A binder for this site on the bacterial UPF0235 protein EON83_01945 has to satisfy two kinds of chemistry at once. Aromatic and aliphatic side chains offer surface to bury, but they lie among lysines, glutamates and an arginine, charged groups that are costly to cover without a partner.

The target sequence is: MKTIQVKVKPNARTSSLQEPSEGTVWLAQLKSPPVDGKANAELIALVARHFGQPKSTVSLKSGATGRLKLVQIAEV

The starting binder, a 125-residue nanobody, is: EVQLVESGGGLVQPGGSLRLSCAASGFTAQYYLMSWVRQAPGKGLEWIGRINLFIATEYNPSLKSLVTISRDNSKNTLYLQMNSLRAEDTATYYCARTVAYDDSGNYYYYYYEYWGQGTTVTVSS

The two are predicted to dock like this:
Amino acid sequence: MKTIQVKVKPNARTSSLQEPSEGTVWLAQLKSPPVDGKANAELIALVARHFGQPKSTVSLKSGATGRLKLVQIAEV
Amino acid sequence: EVQLVESGGGLVQPGGSLRLSCAASGFTAQYYLMSWVRQAPGKGLEWIGRINLFIATEYNPSLKSLVTISRDNSKNTLYLQMNSLRAEDTATYYCARTVAYDDSGNYYYYYYEYWGQGTTVTVSS
Repeated sequence: MKTIQVKVKPNARTSSLQEPSEGTVWLAQLKSPPVDGKANAELIALVARHFGQPKSTVSLKSGATGRLKLVQIAEV
Repeated sequence: EVQLVESGGGLVQPGGSLRLSCAASGFTAQYYLMSWVRQAPGKGLEWIGRINLFIATEYNPSLKSLVTISRDNSKNTLYLQMNSLRAEDTATYYCARTVAYDDSGNYYYYYYEYWGQGTTVTVSS
């Protein structure tokens, strides 16, 4: 089980995930608006693609709010 | 700038062993799916294996008994250990940062986003 912290910028022009350059916080730019789970679904897909893991192994922790998300990646 | 530099190739006797290195810069190799592939003279690319975030490896079944992929995160470097080498293993060896797509949860499509220049292994008596 790996957990990463991701700062999210919704309504971006591109969909991207950037590894930390200093510290431990990842940066995600999401095209989706921050409504009705659309941004969350895009983030899950982006993280799964980045780590080469099935989407089913990627989840958001309950209780994460705002633009700072905790993302869990399970070992298959 | 993303760069991958393979090294450790050379001339080796049949039955010998060799460890190739892949030094990554511009990104943290631990965070990416990384693959080893090779191309023998006049042949297409042959996938050797890949390593993920969890150090879980997957190998081409025809090569599985001859190769081991590992990663040293402190050096941002991957390794390919090859044993019992034969003339047919003569090739240029590449490491590649790999992207996997899974839009259904059942199938993966792989492509290689960044490649090194390769290191040449020649197996000859």

Numbering runs sequentially along each chain, with no antibody scheme. Every structure and binding outcome here is computed, and none is measured. Each mutant is made from the baseline, the best design so far, which at first is a nanobody that cannot be placed reliably on the target.

The first mutant swaps Asn52 to His and Leu53 to Val in CDR2, and Glu113 to Asp in CDR3; predicted binding deteriorates. It introduces an imidazole and shortens two side chains. Neither design has a trustworthy pose, so contacts offer no explanation, and no single swap can be blamed.

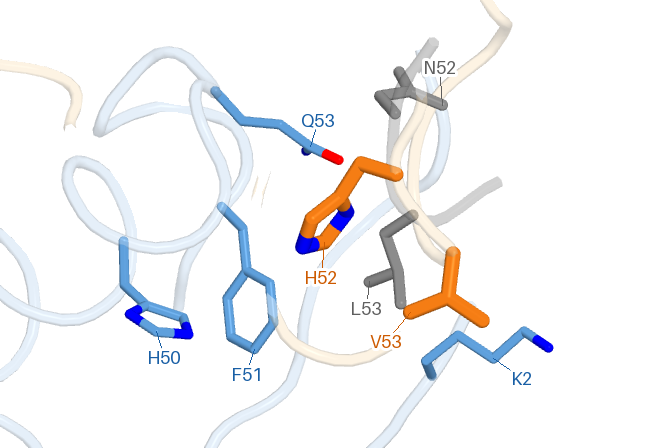
Leu53 to Val and Asn52 to His, with old side chains in gray, new ones in orange, and target Lys2, His50, Phe51 and Gln53 in blue. In every panel, a dashed line is a polar contact in that particular model; only those that persist from model to model count as bonds in the text.

With Tyr32 to Phe in CDR1, Phe54 to Trp in CDR2 and Tyr108 to Glu in CDR3, the binder's modelled hold is weaker. A hydroxyl goes, a ring grows and an aromatic becomes an acid. The pose remains uncertain, and we cannot separate these effects.

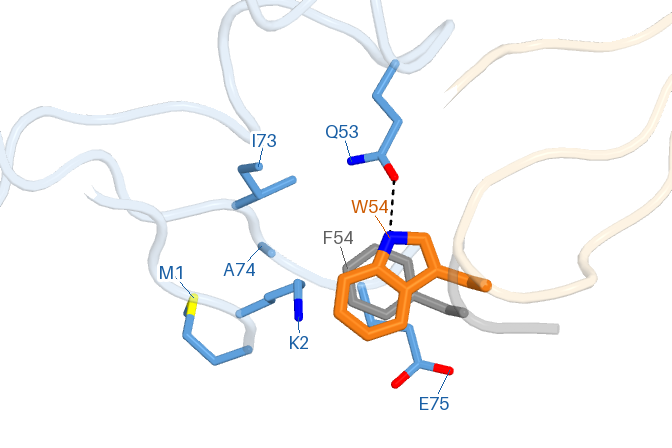
Phe54 to Trp, near target Met1, Lys2, Gln53, Ile73, Ala74 and Glu75.

Under Phe54 to Lys alone, the interface is expected to weaken. There is again no dependable geometry, but a loss on trading a ring for a flexible cation suggests that this CDR2 position prefers a nonpolar side chain. Phe54 stays.

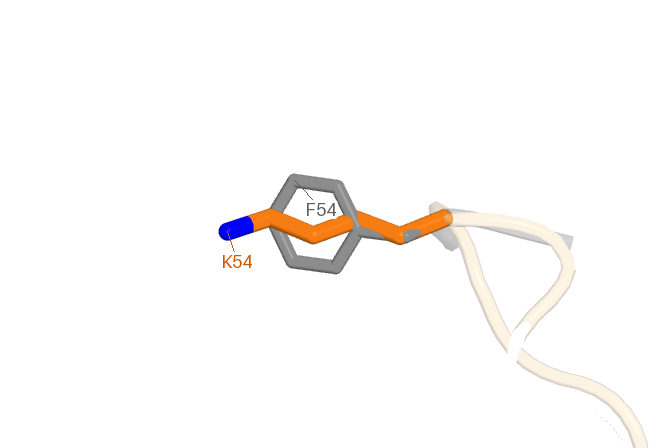
Phe54 to Lys, with the old binder laid onto the new pose and no target residue close enough to draw.

Swapping Tyr108 to Pro comes out about level with the baseline in the prediction. The proline finds no consistent partner on the target, so the tyrosine ring it replaces in CDR3 was probably contributing little. The starting design remains the baseline.

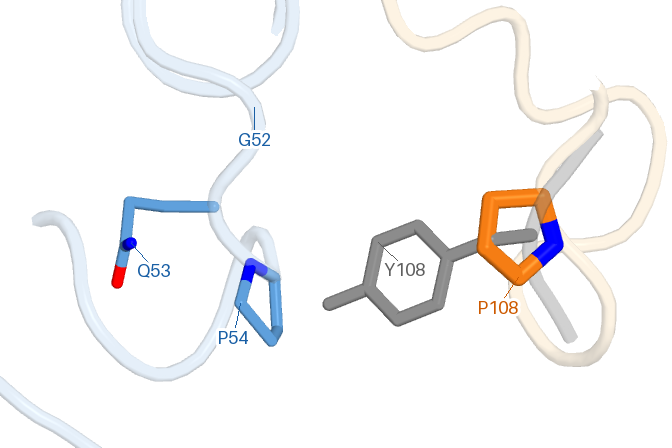
Tyr108 to Pro, beside target Gly52, Gln53 and Pro54.

What Leu53 to Ile does to predicted binding is essentially nothing. The isoleucine rests against target Lys2 and Phe51, a plausible home for an aliphatic group, but moving the branch point brings no clear advantage and the swap is not kept.

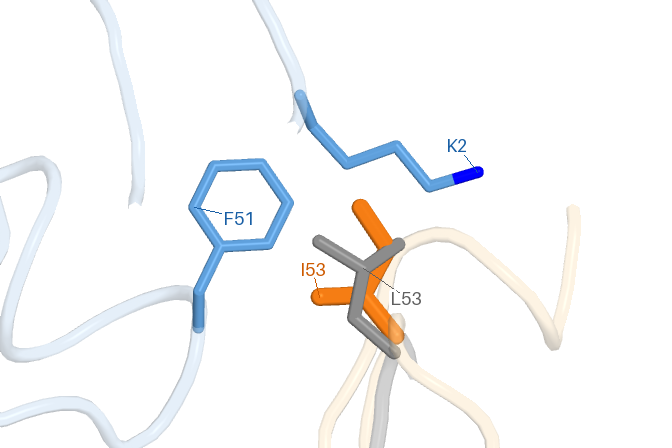
Leu53 to Ile, beside target Lys2 and Phe51.

In the model, Ala56 to Ser in CDR2, with Tyr101 to Asp and Tyr108 to Leu in CDR3, leaves the nanobody better at binding. An uncertain placement gives way to a readable interface. Asp101 forms a salt bridge with Arg49 on a target helix, Leu108 lies against the target loop at Gln53 and Pro54, and Ser56 grazes target Glu75. Charge pairing beside nonpolar packing is a reasonable explanation, although no swap is isolated. All three enter the baseline.

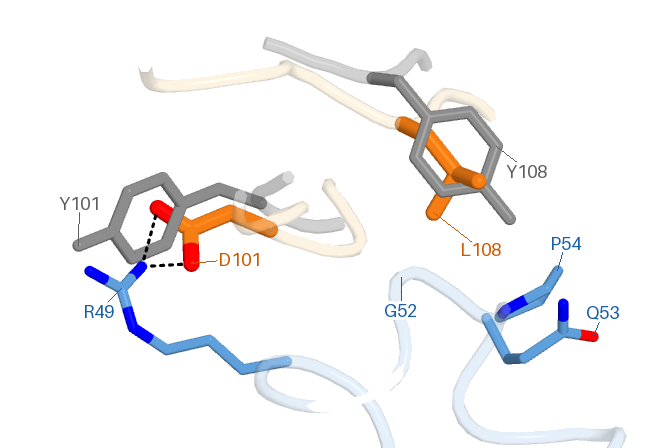
Tyr108 to Leu and Tyr101 to Asp, with target Arg49, Gly52, Gln53 and Pro54.

Next is Gly105 to Asp in CDR3, and computed binding falls below the new baseline. The glycine has no persistent target contact, yet the mutant loses its well-defined pose. The loop may need glycine's backbone freedom, or may tolerate another acid poorly near its own Asp101 and Asp102.

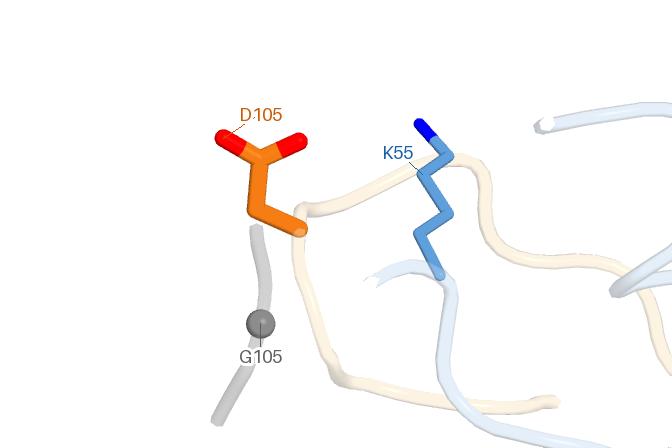
Gly105 to Asp, with target Lys55.

In the mutant combining Tyr31 to Met, Asp101 to Tyr and Leu108 to Ile, the predicted grip is weaker. In the baseline, Tyr31 of CDR1 sits against target Glu19 and Trp26 and makes a backbone hydrogen bond to target His50. The mutant gives up that ring, removes the acid paired with target Arg49 and reshapes the side chain on target Pro54. It can no longer be placed with confidence, and any of these changes could be responsible.

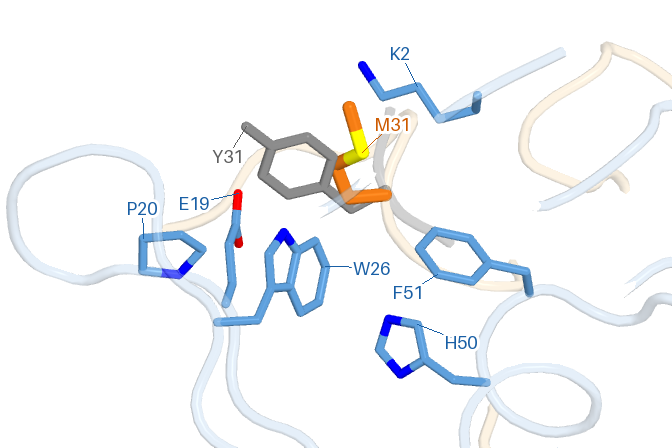
Tyr31 to Met, among target Lys2, Glu19, Pro20, Trp26, His50 and Phe51.

With Glu58 to Asp in CDR2, the interface is predicted to become far stronger. The swap keeps the charge and removes one methylene. Neither side chain holds a steady contact with the target, so direct contacts do not explain the gain; perhaps the shorter acid helps CDR2 settle into a useful shape. Asp58 is carried forward.

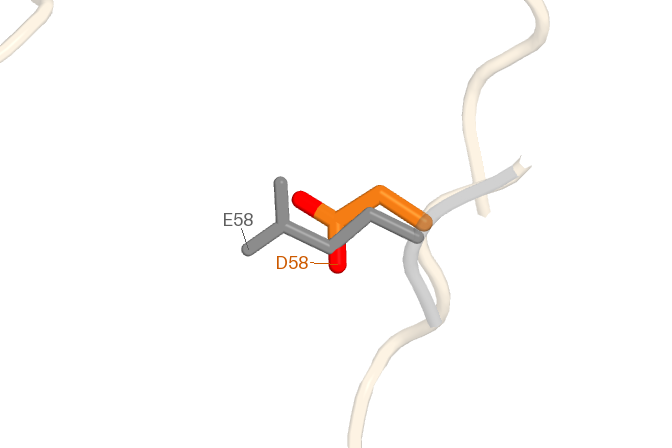
Glu58 to Asp, with no target residue near enough to show.

Against this baseline, Leu108 to Phe comes out far worse in the calculation. The leucine here touches target Pro54, while the ring covers both Gln53 and Pro54. Elsewhere, binder Phe54 picks up target Gln53, but Tyr32 loses its packing on target Glu19, Ser56 its hydrogen bond to target Glu75, and Ala100 its contact with target Gly52. Losses in all three CDRs suggest that the larger side chain fits only by shifting the whole binder.

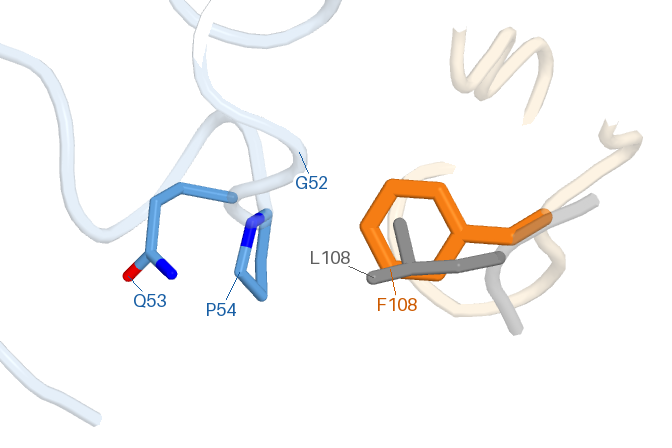
Leu108 to Phe, beside target Gly52, Gln53 and Pro54.

The joint effect of Phe27 to Tyr, Leu53 to Asp and Tyr111 to Val is to reduce predicted binding sharply. Position 27 in CDR1 only brushes target Glu19 with either ring, and position 111 in CDR3 has no stable target partner before or after. The visible change is at 53, where leucine packs against target Lys2 and Phe51 but aspartate scarcely reaches Lys2.

Binder Phe54 also leaves target Met1, Ile73 and Ala74 for Phe51. New contacts from Ile55 to target Gln53 and from Glu113 to target Arg49, the latter a salt bridge, do not compensate. A carboxylate on a nonpolar patch is the natural suspect, though the other swaps cannot be cleared.

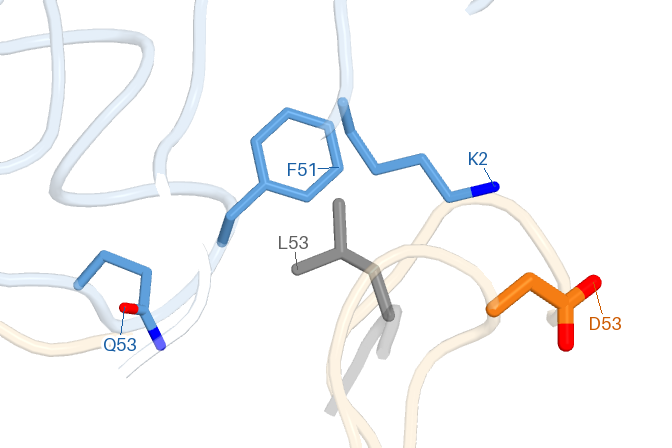
Leu53 to Asp, with target Lys2, Phe51 and Gln53.

Asp58 to Arg appears to leave the modelled binder much worse at binding. Arginine engages the target no more steadily than aspartate does, but the hydrogen bond from nearby Ser56 to target Glu75 disappears. This fits an indirect role for position 58, where the short acid outperforms both a longer acid and a long base.

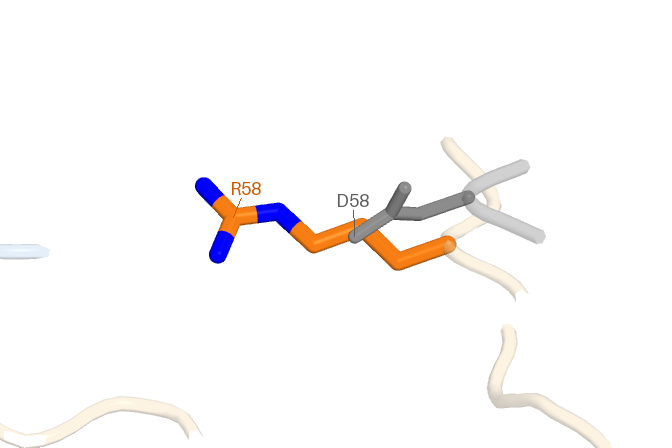
Asp58 to Arg, with no target residue within drawing distance.

With Leu53 to Val on its own, predicted binding improves. Valine keeps leucine's contact with target Phe51 and lets go of Lys2. Binder Phe54 trades target Met1 and Ala74 for Phe51, Asn52 gains a hydrogen bond to target Glu75, and Glu113 forms a salt bridge with target Arg49. The smaller hydrophobe may let its neighbours seat better while preserving the packing that aspartate gave up. Val53 joins the baseline. The same swap was part of the unsuccessful first mutant, on a different background, so a combination can be a poor guide to its members.

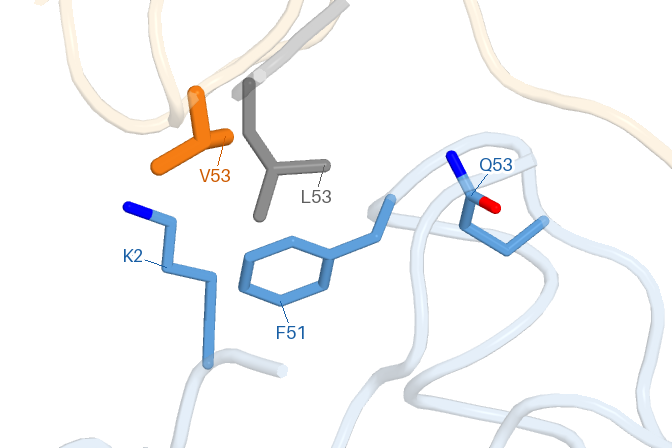
Leu53 to Val, with target Lys2, Phe51 and Gln53.

In the Leu33 to Ser mutant, the computed hold on the target is far weaker. This CDR1 leucine only skims target His50 and Gly52, and serine is similarly marginal at His50 and Phe51. Those contacts hardly explain so large a loss; leucine may instead support the binder's own loops.

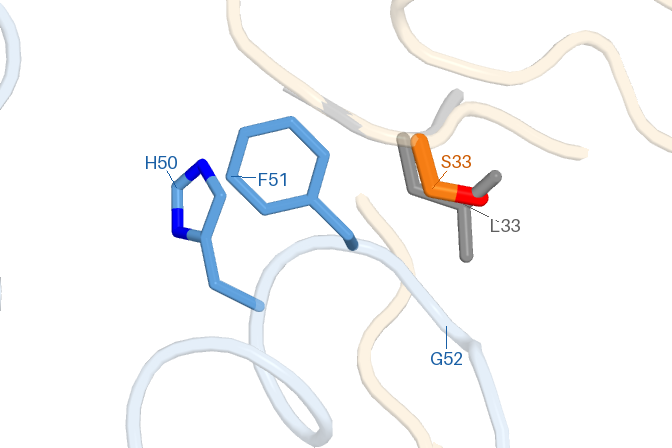
Leu33 to Ser, near target His50, Phe51 and Gly52.

Under Tyr31 to Arg, Gly105 to Met and Leu108 to Ile, the interface is expected to become much weaker. In the baseline, Tyr31 lies against target Glu19, Pro20 and Trp26, Leu108 covers target Gln53 and Pro54, and Gly105 has no lasting contact. The mutant has no reliable pose. All three positions figure in earlier losses, so the missing ring, the stiffer backbone and the altered branching each remain a possible cause.

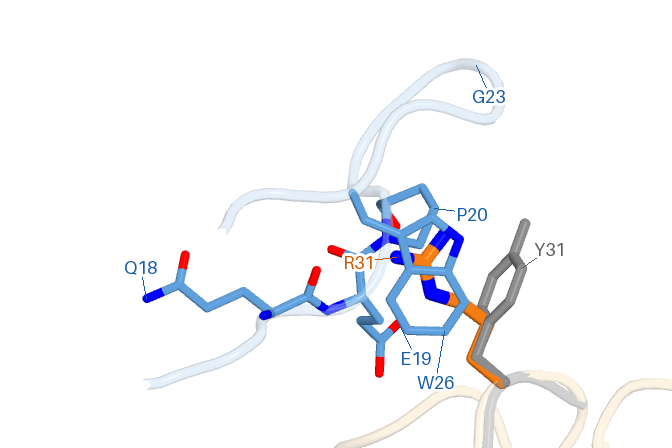
Tyr31 to Arg, with the mutant laid onto the earlier design's pose near target Gln18, Glu19, Pro20, Gly23 and Trp26.

Val99 to Asn in CDR3 is predicted to be far worse than the baseline. Asparagine still lies against target Arg49, as valine does, but both Asp101 and Glu113 lose their salt bridges to that arginine. Valine's nonpolar surface probably holds the arginine where the acids can reach it, a job the polar amide seems unable to do.

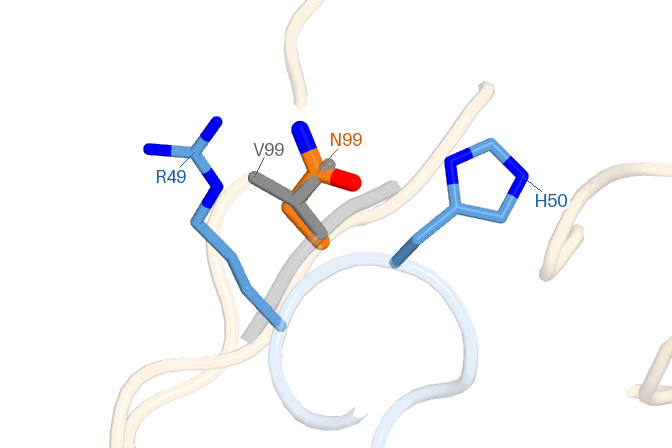
Val99 to Asn, beside target Arg49 and His50.

The best design therefore carries Leu53 to Val, Ala56 to Ser, Glu58 to Asp, Tyr101 to Asp and Tyr108 to Leu. Its predicted binding is far better than that of the starting nanobody, and its interface is modelled with confidence.

Its sequence is: EVQLVESGGGLVQPGGSLRLSCAASGFTAQYYLMSWVRQAPGKGLEWIGRINVFISTDYNPSLKSLVTISRDNSKNTLYLQMNSLRAEDTATYYCARTVADDDSGNYLYYYYEYWGQGTTVTVSS

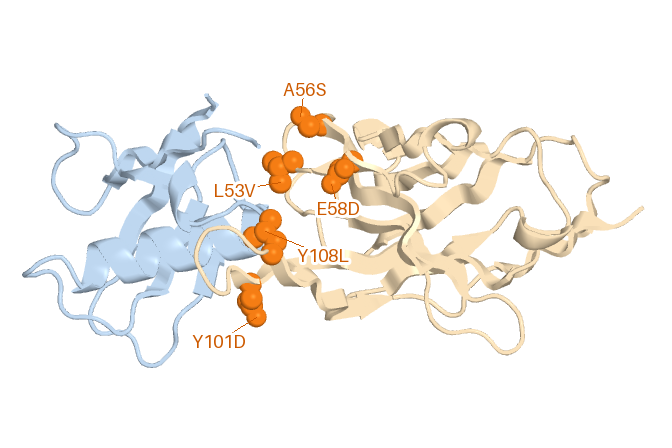
The whole final complex, with the target in pale blue, the binder in pale orange and the side chains that differ from the start as orange spheres.

The predictions favor a binder that surrounds target Arg49 with both charge and nonpolar support: acids at 101 and 113, valine at 99, and a backbone hydrogen bond from Ala100. Further along CDR3, Asp102 meets target Pro54 and Lys55 and hydrogen-bonds to the lysine's backbone, while a leucine at 108 suits target Gln53 and Pro54.

In CDR2, they favor a compact hydrophobe at 53 against target Phe51, phenylalanine at 54 among target Lys2, Phe51, Ile73 and Glu75, and small hydrogen-bond donors at 52 and 56 for that glutamate. In CDR1, the favored design lays Tyr31 against target Pro20 and Trp26, with Thr28 and Tyr32 hydrogen-bonding to target Glu19.

The models argue against lysine at 54, phenylalanine at 108, a polar amide at 99 and, less certainly, an acid at 53. They also favor keeping the binder's Leu33, Asp58 and Gly105, which touch the target little or not at all, yet cost predicted binding in every replacement tried.